Designing a nanobody against a putative phosphoglycerate mutase

The starting design is a nanobody of 113 residues, modelled against a putative phosphoglycerate mutase from Brevibacteriaceae, or possibly one domain of it. It sits with its CDR2 across a patch of helix, strand and loop, while CDR1, CDR3 and the framework add support. All structures and binding outcomes here are computational estimates, and none has been measured.

Target sequence: MTAQTVILWRHGQTTFNNTGKFQGHIDTELDDSGRAQVRRSAPVIASARPVRIVTSDLRRATQTAAALAELVHIEPESDSRLRETAYGKWEGLTRAEVQQRWPDELTSWTGGNDDPTHGGESRRSSATRVADAIKEYIASTAGGTLVVVGHGGSLRGAVGQLLELPLSSWDRFAVPQNSYWAVLEQRRQGLTLTQFNLGPGVVAD

Starting nanobody: QVQLVESGGGLVQPGRSLRLSCAASGYTISTSAMAWYRQAPGKQRELVASITSNGNTYYADSVKGRFTISRDNGKNTVYLQMNSLKPEDTAVYYCNVAIKDYWGQGTQVTVSS

Co-folded model of the target and the binder:
Amino acid sequence: MTAQTVILWRHGQTTFNNTGKFQGHIDTELDDSGRAQVRRSAPVIASARPVRIVTSDLRRATQTAAALAELVHIEPESDSRLRETAYGKWEGLTRAEVQQRWPDELTSWTGGNDDPTHGGESRRSSATRVADAIKEYIASTAGGTLVVVGHGGSLRGAVGQLLELPLSSWDRFAVPQNSYWAVLEQRRQGLTLTQFNLGPGVVAD
Amino acid sequence: QVQLVESGGGLVQPGRSLRLSCAASGYTISTSAMAWYRQAPGKQRELVASITSNGNTYYADSVKGRFTISRDNGKNTVYLQMNSLKPEDTAVYYCNVAIKDYWGQGTQVTVSS
């Protein structure tokens, strides 16, 4: 029996998230808010009793996975196939800076064109590699709950790919918030998205 | 036509070792997860060990520390090194290409004095 439940967990906030910069493969770390987010999310995910944790090898993801690992005593496994979409020449720049330098390319990309003129990856390419990795871990895990720690853009694409949705429909659901997660379950009809953009809830002051 | 051929099974005494091999033809194993399952008489088939295309391994609790899965992509072969064998390891062992649901015919391992 293969893994029955998959939790797709987006890493906590980094300074690039906070300042609106494209990250891609730049190896940013969690900021103070990101670490706090992850500390709130990890216990909730731990209650699902994961049997395996896999993570992107970028530090923002491994730092996120480590918070869960500490609670459930499972060593996370790294896999570079789980990295964020590579954004090439846009990495390190804000949307405003990219708009100034390459206005037509940005308009085309945000309008749904998947040609990676930034020199990185198309949405389809990153989604395919992430989805393929997830399928391997599902097939190589003996039942239970698999946790996959990844990135906003590439996790959304992976959901679209795993559900066999056309690329044109992927922007119909949001990129998960930092440190939020989605849940896929094995059902008779195949892998099914049963919950999307879950978080630890509102913490009252 | 995909074939998976297991070998290396046999009768051994408790505490001894065996190495199983699974040679694949008609399929390139480097692109997929490979797994070993076992089925003891009267029991359901269970996952023993698996290895992803990037080399990450998984082991059932009952075999952790005693069994090691590995692959040689150049020989299109996956291995299971079984150390410190116990009578409860007695089963038919099957090789599997997990994503494609391809199975071998199995090899018998019997651990008894």
């Amino acid at each position: 029996m293969t893994a029955q439940t998959v939790i797709l967990w987006r890493h906590g906030q980094t300074t690039f998230n906070n300042t609106g910069k494209f990250q891609g493969h730049i190896d940013t770390e969690l900021d103070d808010s990101g670490r706090a987010q992850v500390r709130r999310s990890a216990p909730v995910i731990a209650s699902a009793r994961p049997v395996r944790i896999v993570t992107s090898d970028l530090r923002r993801a491994t730092q996120t996975a480590a918070a869960l690992a500490e609670l459930v005593h499972i060593e996370p496994e790294s896999d570079s196939r789980l990295r964020e979409t590579a954004y090439g020449k846009w990495e390190g720049l804000t949307r405003a800076e990219v708009q100034q330098r390459w206005p037509d390319e940005l308009t085309s990309w945000t309008g749904g064109n998947d040609d990676p003129t930034h020199g990185g990856e198309s949405r389809r390419s990153s989604a395919t590699r992430v989805a393929d990795a997830i399928k391997e871990y599902i097939a190589s895990t003996a039942g239970g709950t698999l946790v996959v720690v990844g990135h906003g853009g590439s996790l959304r694409g992976a959901v679209g790919q795993l559900l066999e949705l056309p690329l044109s429909s992927w922007d119909r659901f949001a990129v998960p918030q930092n440190s939020y997660w989605a849940v896929l379950e094995q059902r008779r009809q195949g892998l099914t998205l049963t919950q999307f953009n879950l978080g630890p809830g509102v913490v009252a002051d | 036509q995909v074939q998976l051929v297991e070998s290396g099974g046999g009768l051994v005494q408790p505490g001894r070792s065996l190495r199983l091999s699974c040679a694949a033809s008609g399929y390139t194993i480097s692109t997929s997860a490979m797994a070993w399952y076992r089925q003891a008489p009267g029991k359901q088939r269970e996952l023993v060990a698996s290895i992803t295309s990037n080399g990450n391994t998984y082991y059932a609790d009952s075999v952790k520390g005693r069994f090691t899965i590995s692959r040689d992509n150049g020989k299109n072969t996956v291995y299971l090194q079984m150390n410190s064998l116990k009578p409860e390891d007695t089963a038919v062992y099957y090789c599997n290409v997990a994503i494609k649901d391809y199975w071998g015919q199995g090899t018998q391992v019997t651990v008894s004095s």

Numbering runs sequentially along each chain and follows no antibody scheme. In CDR2, Ser53 hydrogen bonds to the target's Arg81 and Glu136, Asn54 to its Asp79, and Asn56 to its Tyr137 and Ser78 backbone. The binder's Ser50, Thr52 and Tyr58 also lie against the target. Ala33 in CDR1, Ala98 and Ile99 in CDR3 and framework Leu47 pack along the target's Lys135 to Ala142 stretch, a helix ending in a loop.

Every mutation is made in the nanobody, and each mutant is built on and compared with the running best, initially the starting design.

Problem. Is a gain, a loss or no change predicted from Thr31 to Gly?

Solution. A predicted loss. Thr31, in CDR1, only grazes the target's Glu136, yet the mutant cannot be placed confidently on the target. So faint a contact does not explain the result, though glycine may make the loop too flexible.

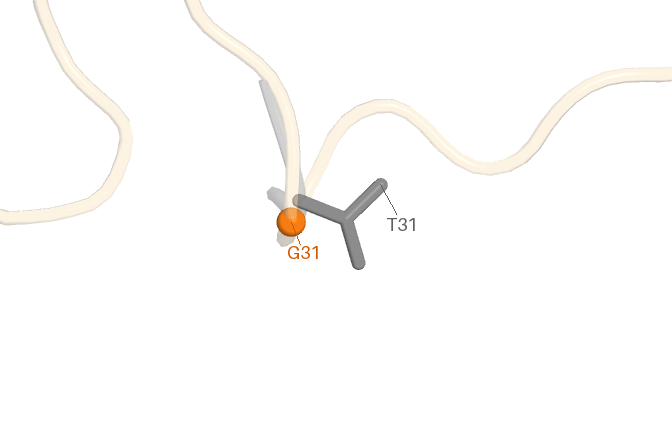
Thr31 to Gly, with no target residue near enough to draw; close-ups show the old side chain in gray, the new in orange and target residues in blue. In every panel, a dashed line is a polar contact in that particular model; the description keeps to bonds found in a majority of the models.

Problem. I need a binder at least as good as the running best. Is the Ser32 to Ala mutant predicted to clear that bar?

Solution. No, it falls short. Ser32 also just brushes the target's Glu136, and removing its hydroxyl leaves the binding arrangement uncertain. The hydroxyl might help organize CDR1, but the interface contacts offer no clear cause.

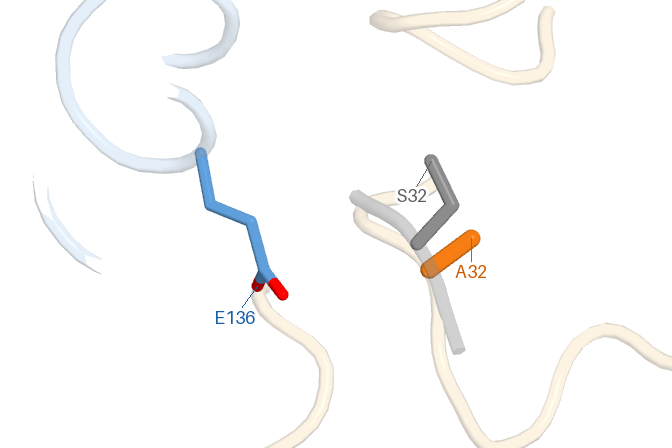
Ser32 to Ala beside the target's Glu136.

Problem. Which direction does predicted binding move with Thr31 to Val plus Tyr58 to Arg?

Solution. Steeply downward, with no reliable placement. Tyr58 in CDR2 packs against the target's Arg52, Thr141 and Ala142, so arginine here would put one positive charge near another. Repulsion is plausible, but the mutant also loses the Thr31 hydroxyl, and neither mutation can be blamed alone.

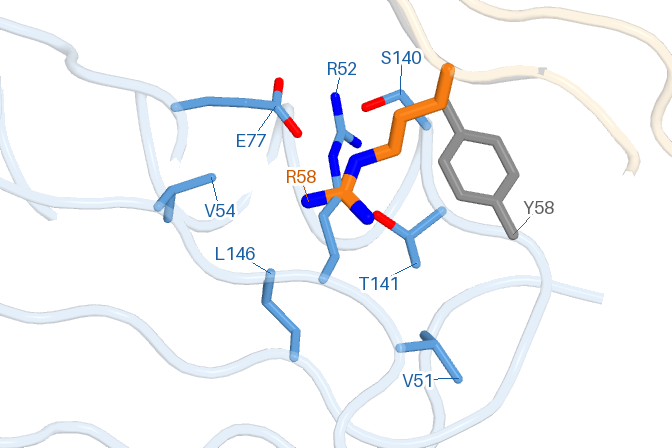
Tyr58 to Arg laid onto the earlier pose, near target residues including Arg52, Glu77 and Thr141.

Problem. State whether Ala33 to Pro is predicted to be favourable or unfavourable for binding.

Solution. Strongly unfavourable. Ala33 in CDR1 rests its methyl group against the target's Glu136, and with proline no convincing complex emerges. Proline adds a ring, restricts the backbone and removes the amide hydrogen, any of which could upset a close fit against the helix.

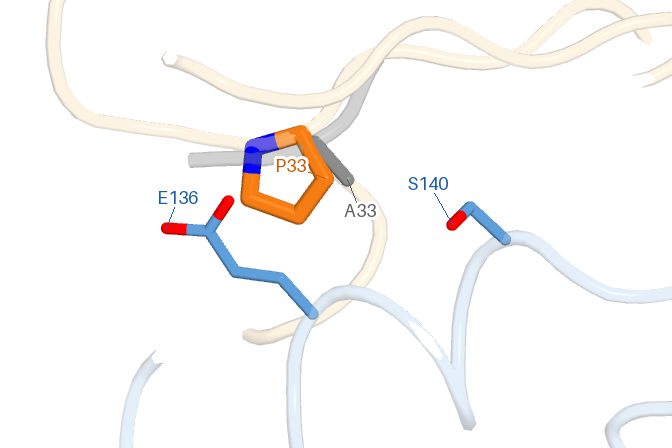
Ala33 to Pro with the target's Glu136 and Ser140.

Problem. Would dropping the mutant with Thr31 to Tyr and Asn54 to Glu from the panel mean missing a better binder?

Solution. No, predicted binding declines sharply and the pose becomes unreliable. Asn54 in CDR2 hydrogen bonds to the target's Asp79, whereas glutamate would bring a longer, negative side chain toward that carboxylate. This is a likely difficulty, although the bulky tyrosine at the interface's edge could also contribute.

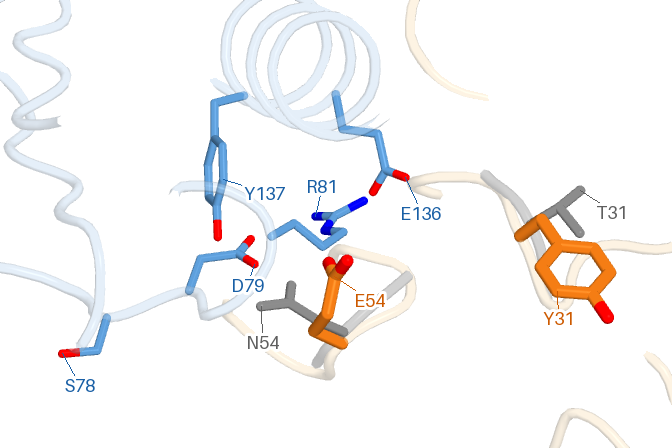
Asn54 to Glu and Thr31 to Tyr laid onto the earlier pose, with target residues including Asp79, Arg81 and Glu136.

Problem. Does Asn54 to Ser favour predicted binding or disfavour it?

Solution. It disfavours it, and the mutant has no dependable pose. Serine can donate a hydrogen bond but may be too short to reach the target's Asp79 as asparagine does. Together with the glutamate mutant, this suggests that both reach and a neutral donor matter here.

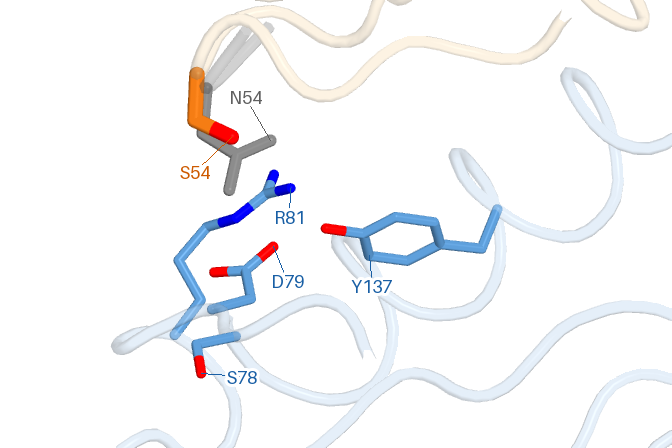
Asn54 to Ser laid onto the earlier pose, with the target's Ser78, Asp79, Arg81 and Tyr137.

Problem. Should we expect a gain, a loss or no change from Thr57 to Ile plus Ile99 to Val?

Solution. A predicted gain. Position 57 in CDR2 only skims the target's Arg52 and Glu77, before and after. In CDR3, Ile99 packs against the target's Lys135 and Glu136, while the shorter valine keeps only Glu136. Framework Leu47 also picks up the target's Ser140. The nanobody may be settling more comfortably against the helix, but the mutations cannot be credited separately. Both carry forward in the new running best.

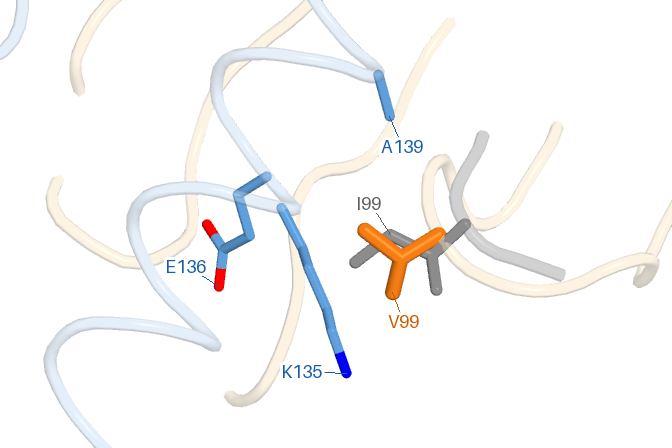
Ile99 to Val with the target's Lys135, Glu136 and Ala139.

Problem. Is the Asn56 to Asp mutant predicted to bind at least as well as the running best?

Solution. No, it falls far short. Asn56 in CDR2 packs against the target's Glu77 and hydrogen bonds to its Ser78 backbone and Tyr137. Aspartate instead forms a salt bridge with the target's Arg49, in a different pose. Losing the amide donor and adding negative charge beside Glu77 probably spoils the original fit, and the new salt bridge does not compensate.

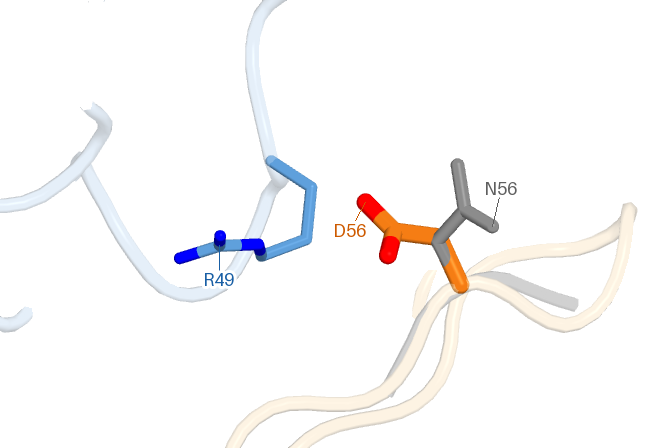
Asn56 to Asp with the target's Arg49, the old binder laid onto the new pose.

Problem. Which way does Tyr58 to Met move predicted binding?

Solution. Upward. Tyrosine lies against the target's Arg52, Thr141 and Ala142, and methionine keeps the first two while giving up Ala142. A flexible, uncharged chain may fit beside the target's arginine more easily than a rigid ring, even with less contact. Met58 joins the running best.

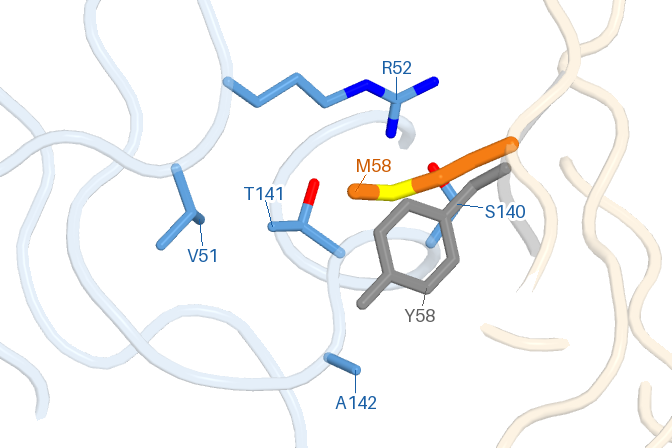
Tyr58 to Met among target residues including Arg52, Thr141 and Ala142.

Problem. Is Ala33 to Asn favourable or unfavourable for computed binding?

Solution. Very unfavourable. The methyl that packs against the target's Glu136 gives way to a larger polar group, and no trustworthy pose remains. Asparagine could in principle hydrogen bond to glutamate, but, as with proline, there may be too little room.

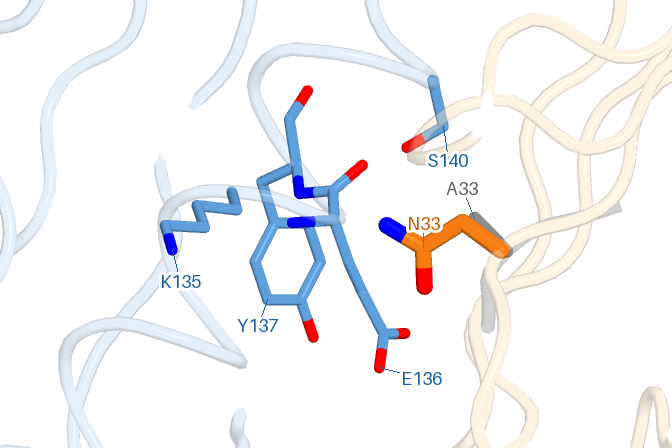
Ala33 to Asn laid onto the earlier pose, with the target's Lys135, Glu136, Tyr137 and Ser140.

Problem. If Ala33 to Gly were left off the panel, would a better binder be missed?

Solution. No, predicted binding drops heavily, again without a settled pose. Glycine cannot crowd the target's Glu136, so bulk is not the whole story. It removes the packing methyl and loosens the backbone. All three replacements suggest that this position needs alanine's particular combination of size and backbone behaviour.

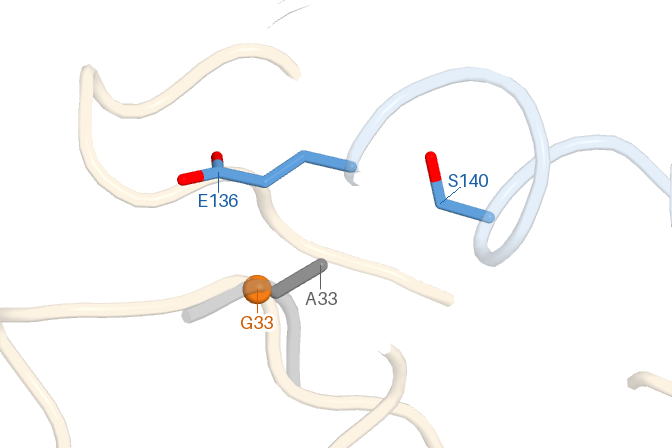
Ala33 to Gly with the target's Glu136 and Ser140.

Problem. Does Ser53 to Ala favour or disfavour binding in the model?

Solution. It strongly disfavours it. Ser53 hydrogen bonds to the target's Arg81 and Glu136, and its backbone bonds to Glu136 too. Alanine retains the backbone but lacks the hydroxyl, and the complex can no longer be modelled with confidence. That hydroxyl, able both to donate and to accept, appears to be a central anchor.

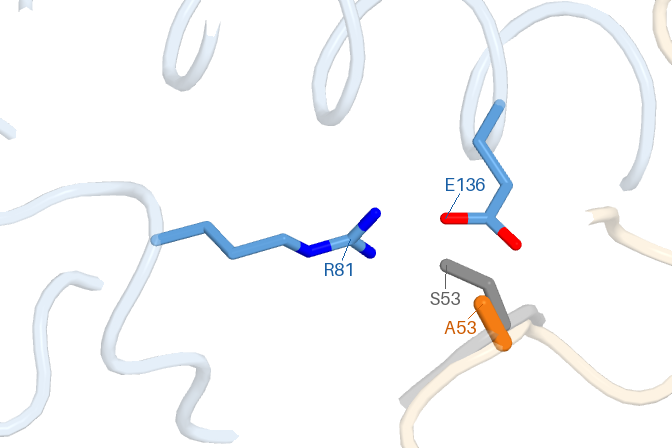
Ser53 to Ala with the target's Arg81 and Glu136.

Problem. Do Thr52 to Asp and Asn56 to His together predict a gain, a loss or no change?

Solution. A predicted loss. In the running best, Thr52 and Asn56 both pack against the target's Tyr137, and Asn56 retains its hydrogen bonds to that tyrosine and the Ser78 backbone. The mutant adopts another pose, with Asp52 packing against the target's Arg49 and His56 hydrogen bonding to it. Either the new charge or the bulkier ring could disturb the original site.

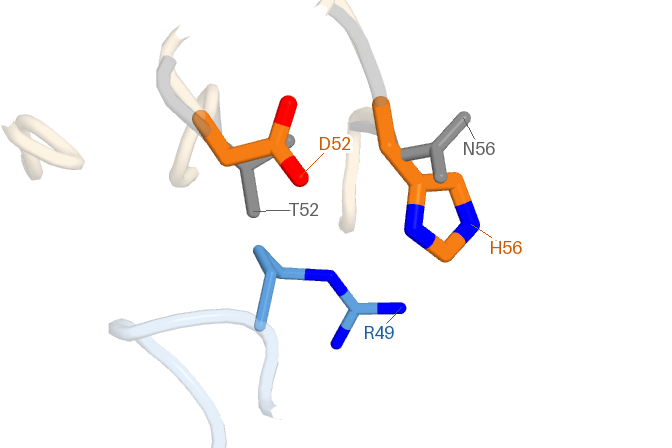
Asn56 to His and Thr52 to Asp with the target's Arg49, the old binder laid onto the new pose.

Problem. I need at least a match for the running best. Is Thr52 to Val predicted to deliver one?

Solution. Yes, and it surpasses it. Valine keeps threonine's branched shape but swaps the hydroxyl for a methyl, and packs against the target's Glu136 as well as Tyr137. The binder's Ala33 gains a backbone hydrogen bond to Glu136, and its Asn54 gains one to the target's Ser78 backbone. A nonpolar group seems to seat the loops better here. Val52 is carried forward.

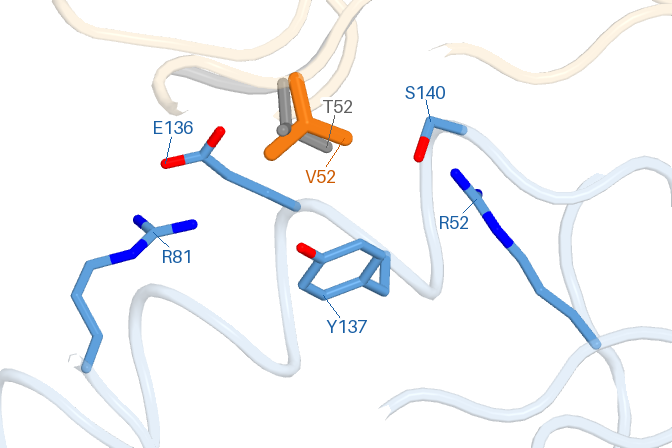
Thr52 to Val with target residues including Arg81, Glu136 and Tyr137.

Problem. In which direction does computed binding move with Ser50 to Ala?

Solution. Upward. Ser50 in CDR2 packs against the target's Ser140 and hydrogen bonds to its backbone, while alanine keeps only the packing. That bond may not repay the cost of taking a hydroxyl away from water. Ala50 is kept.

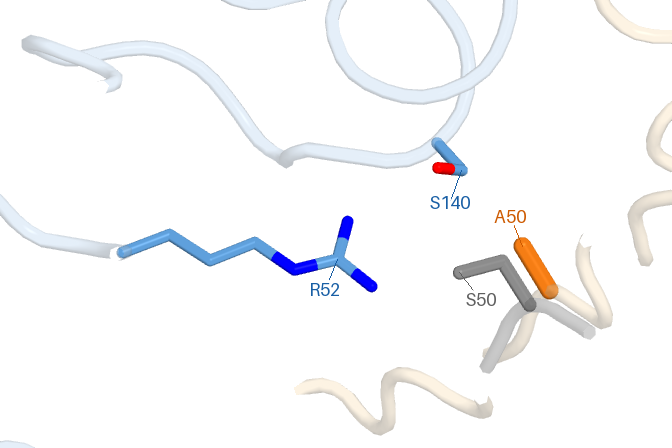
Ser50 to Ala with the target's Arg52 and Ser140.

This mutant is the best overall, with a confidently modelled interface and far better predicted binding than the start. It carries Ser50 to Ala, Thr52 to Val, Thr57 to Ile, Tyr58 to Met and Ile99 to Val.

Final nanobody: QVQLVESGGGLVQPGRSLRLSCAASGYTISTSAMAWYRQAPGKQRELVAAIVSNGNIMYADSVKGRFTISRDNGKNTVYLQMNSLKPEDTAVYYCNVAVKDYWGQGTQVTVSS

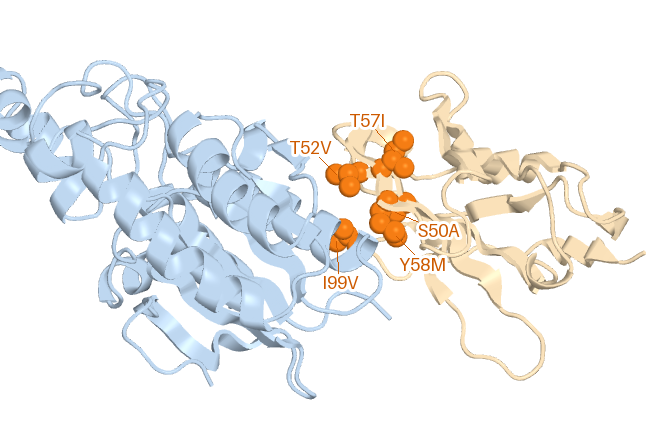
The final complex, with the target pale blue, the binder pale orange and the side chains that differ from the start as orange spheres.

Against this target, the predictions favour neutral hydrogen-bonding side chains in CDR2. In the final model, the binder's Ser53 engages the target's Arg81 and Glu136, Asn54 its Asp79 and Tyr137, and Asn56 its Tyr137 and Ser78 backbone.

Around these, they favour modest nonpolar side chains: Ala33 against the target's Glu136, Val52 against its Glu136 and Tyr137, and Ala50 against its Ser140. The binder's Leu47, Ala98 and Val99 complete the packing along the helix and loop. Met58 is preferred to tyrosine, although it is no longer a main contact in the final model, and Ile57 and Val99 are supported only as a pair.

The predictions argue against replacing Ala33, shortening Asn54, removing the Ser53 hydroxyl or casually changing Thr31 and Ser32. They also discourage new charges in CDR2, though only Asp56 is tested alone.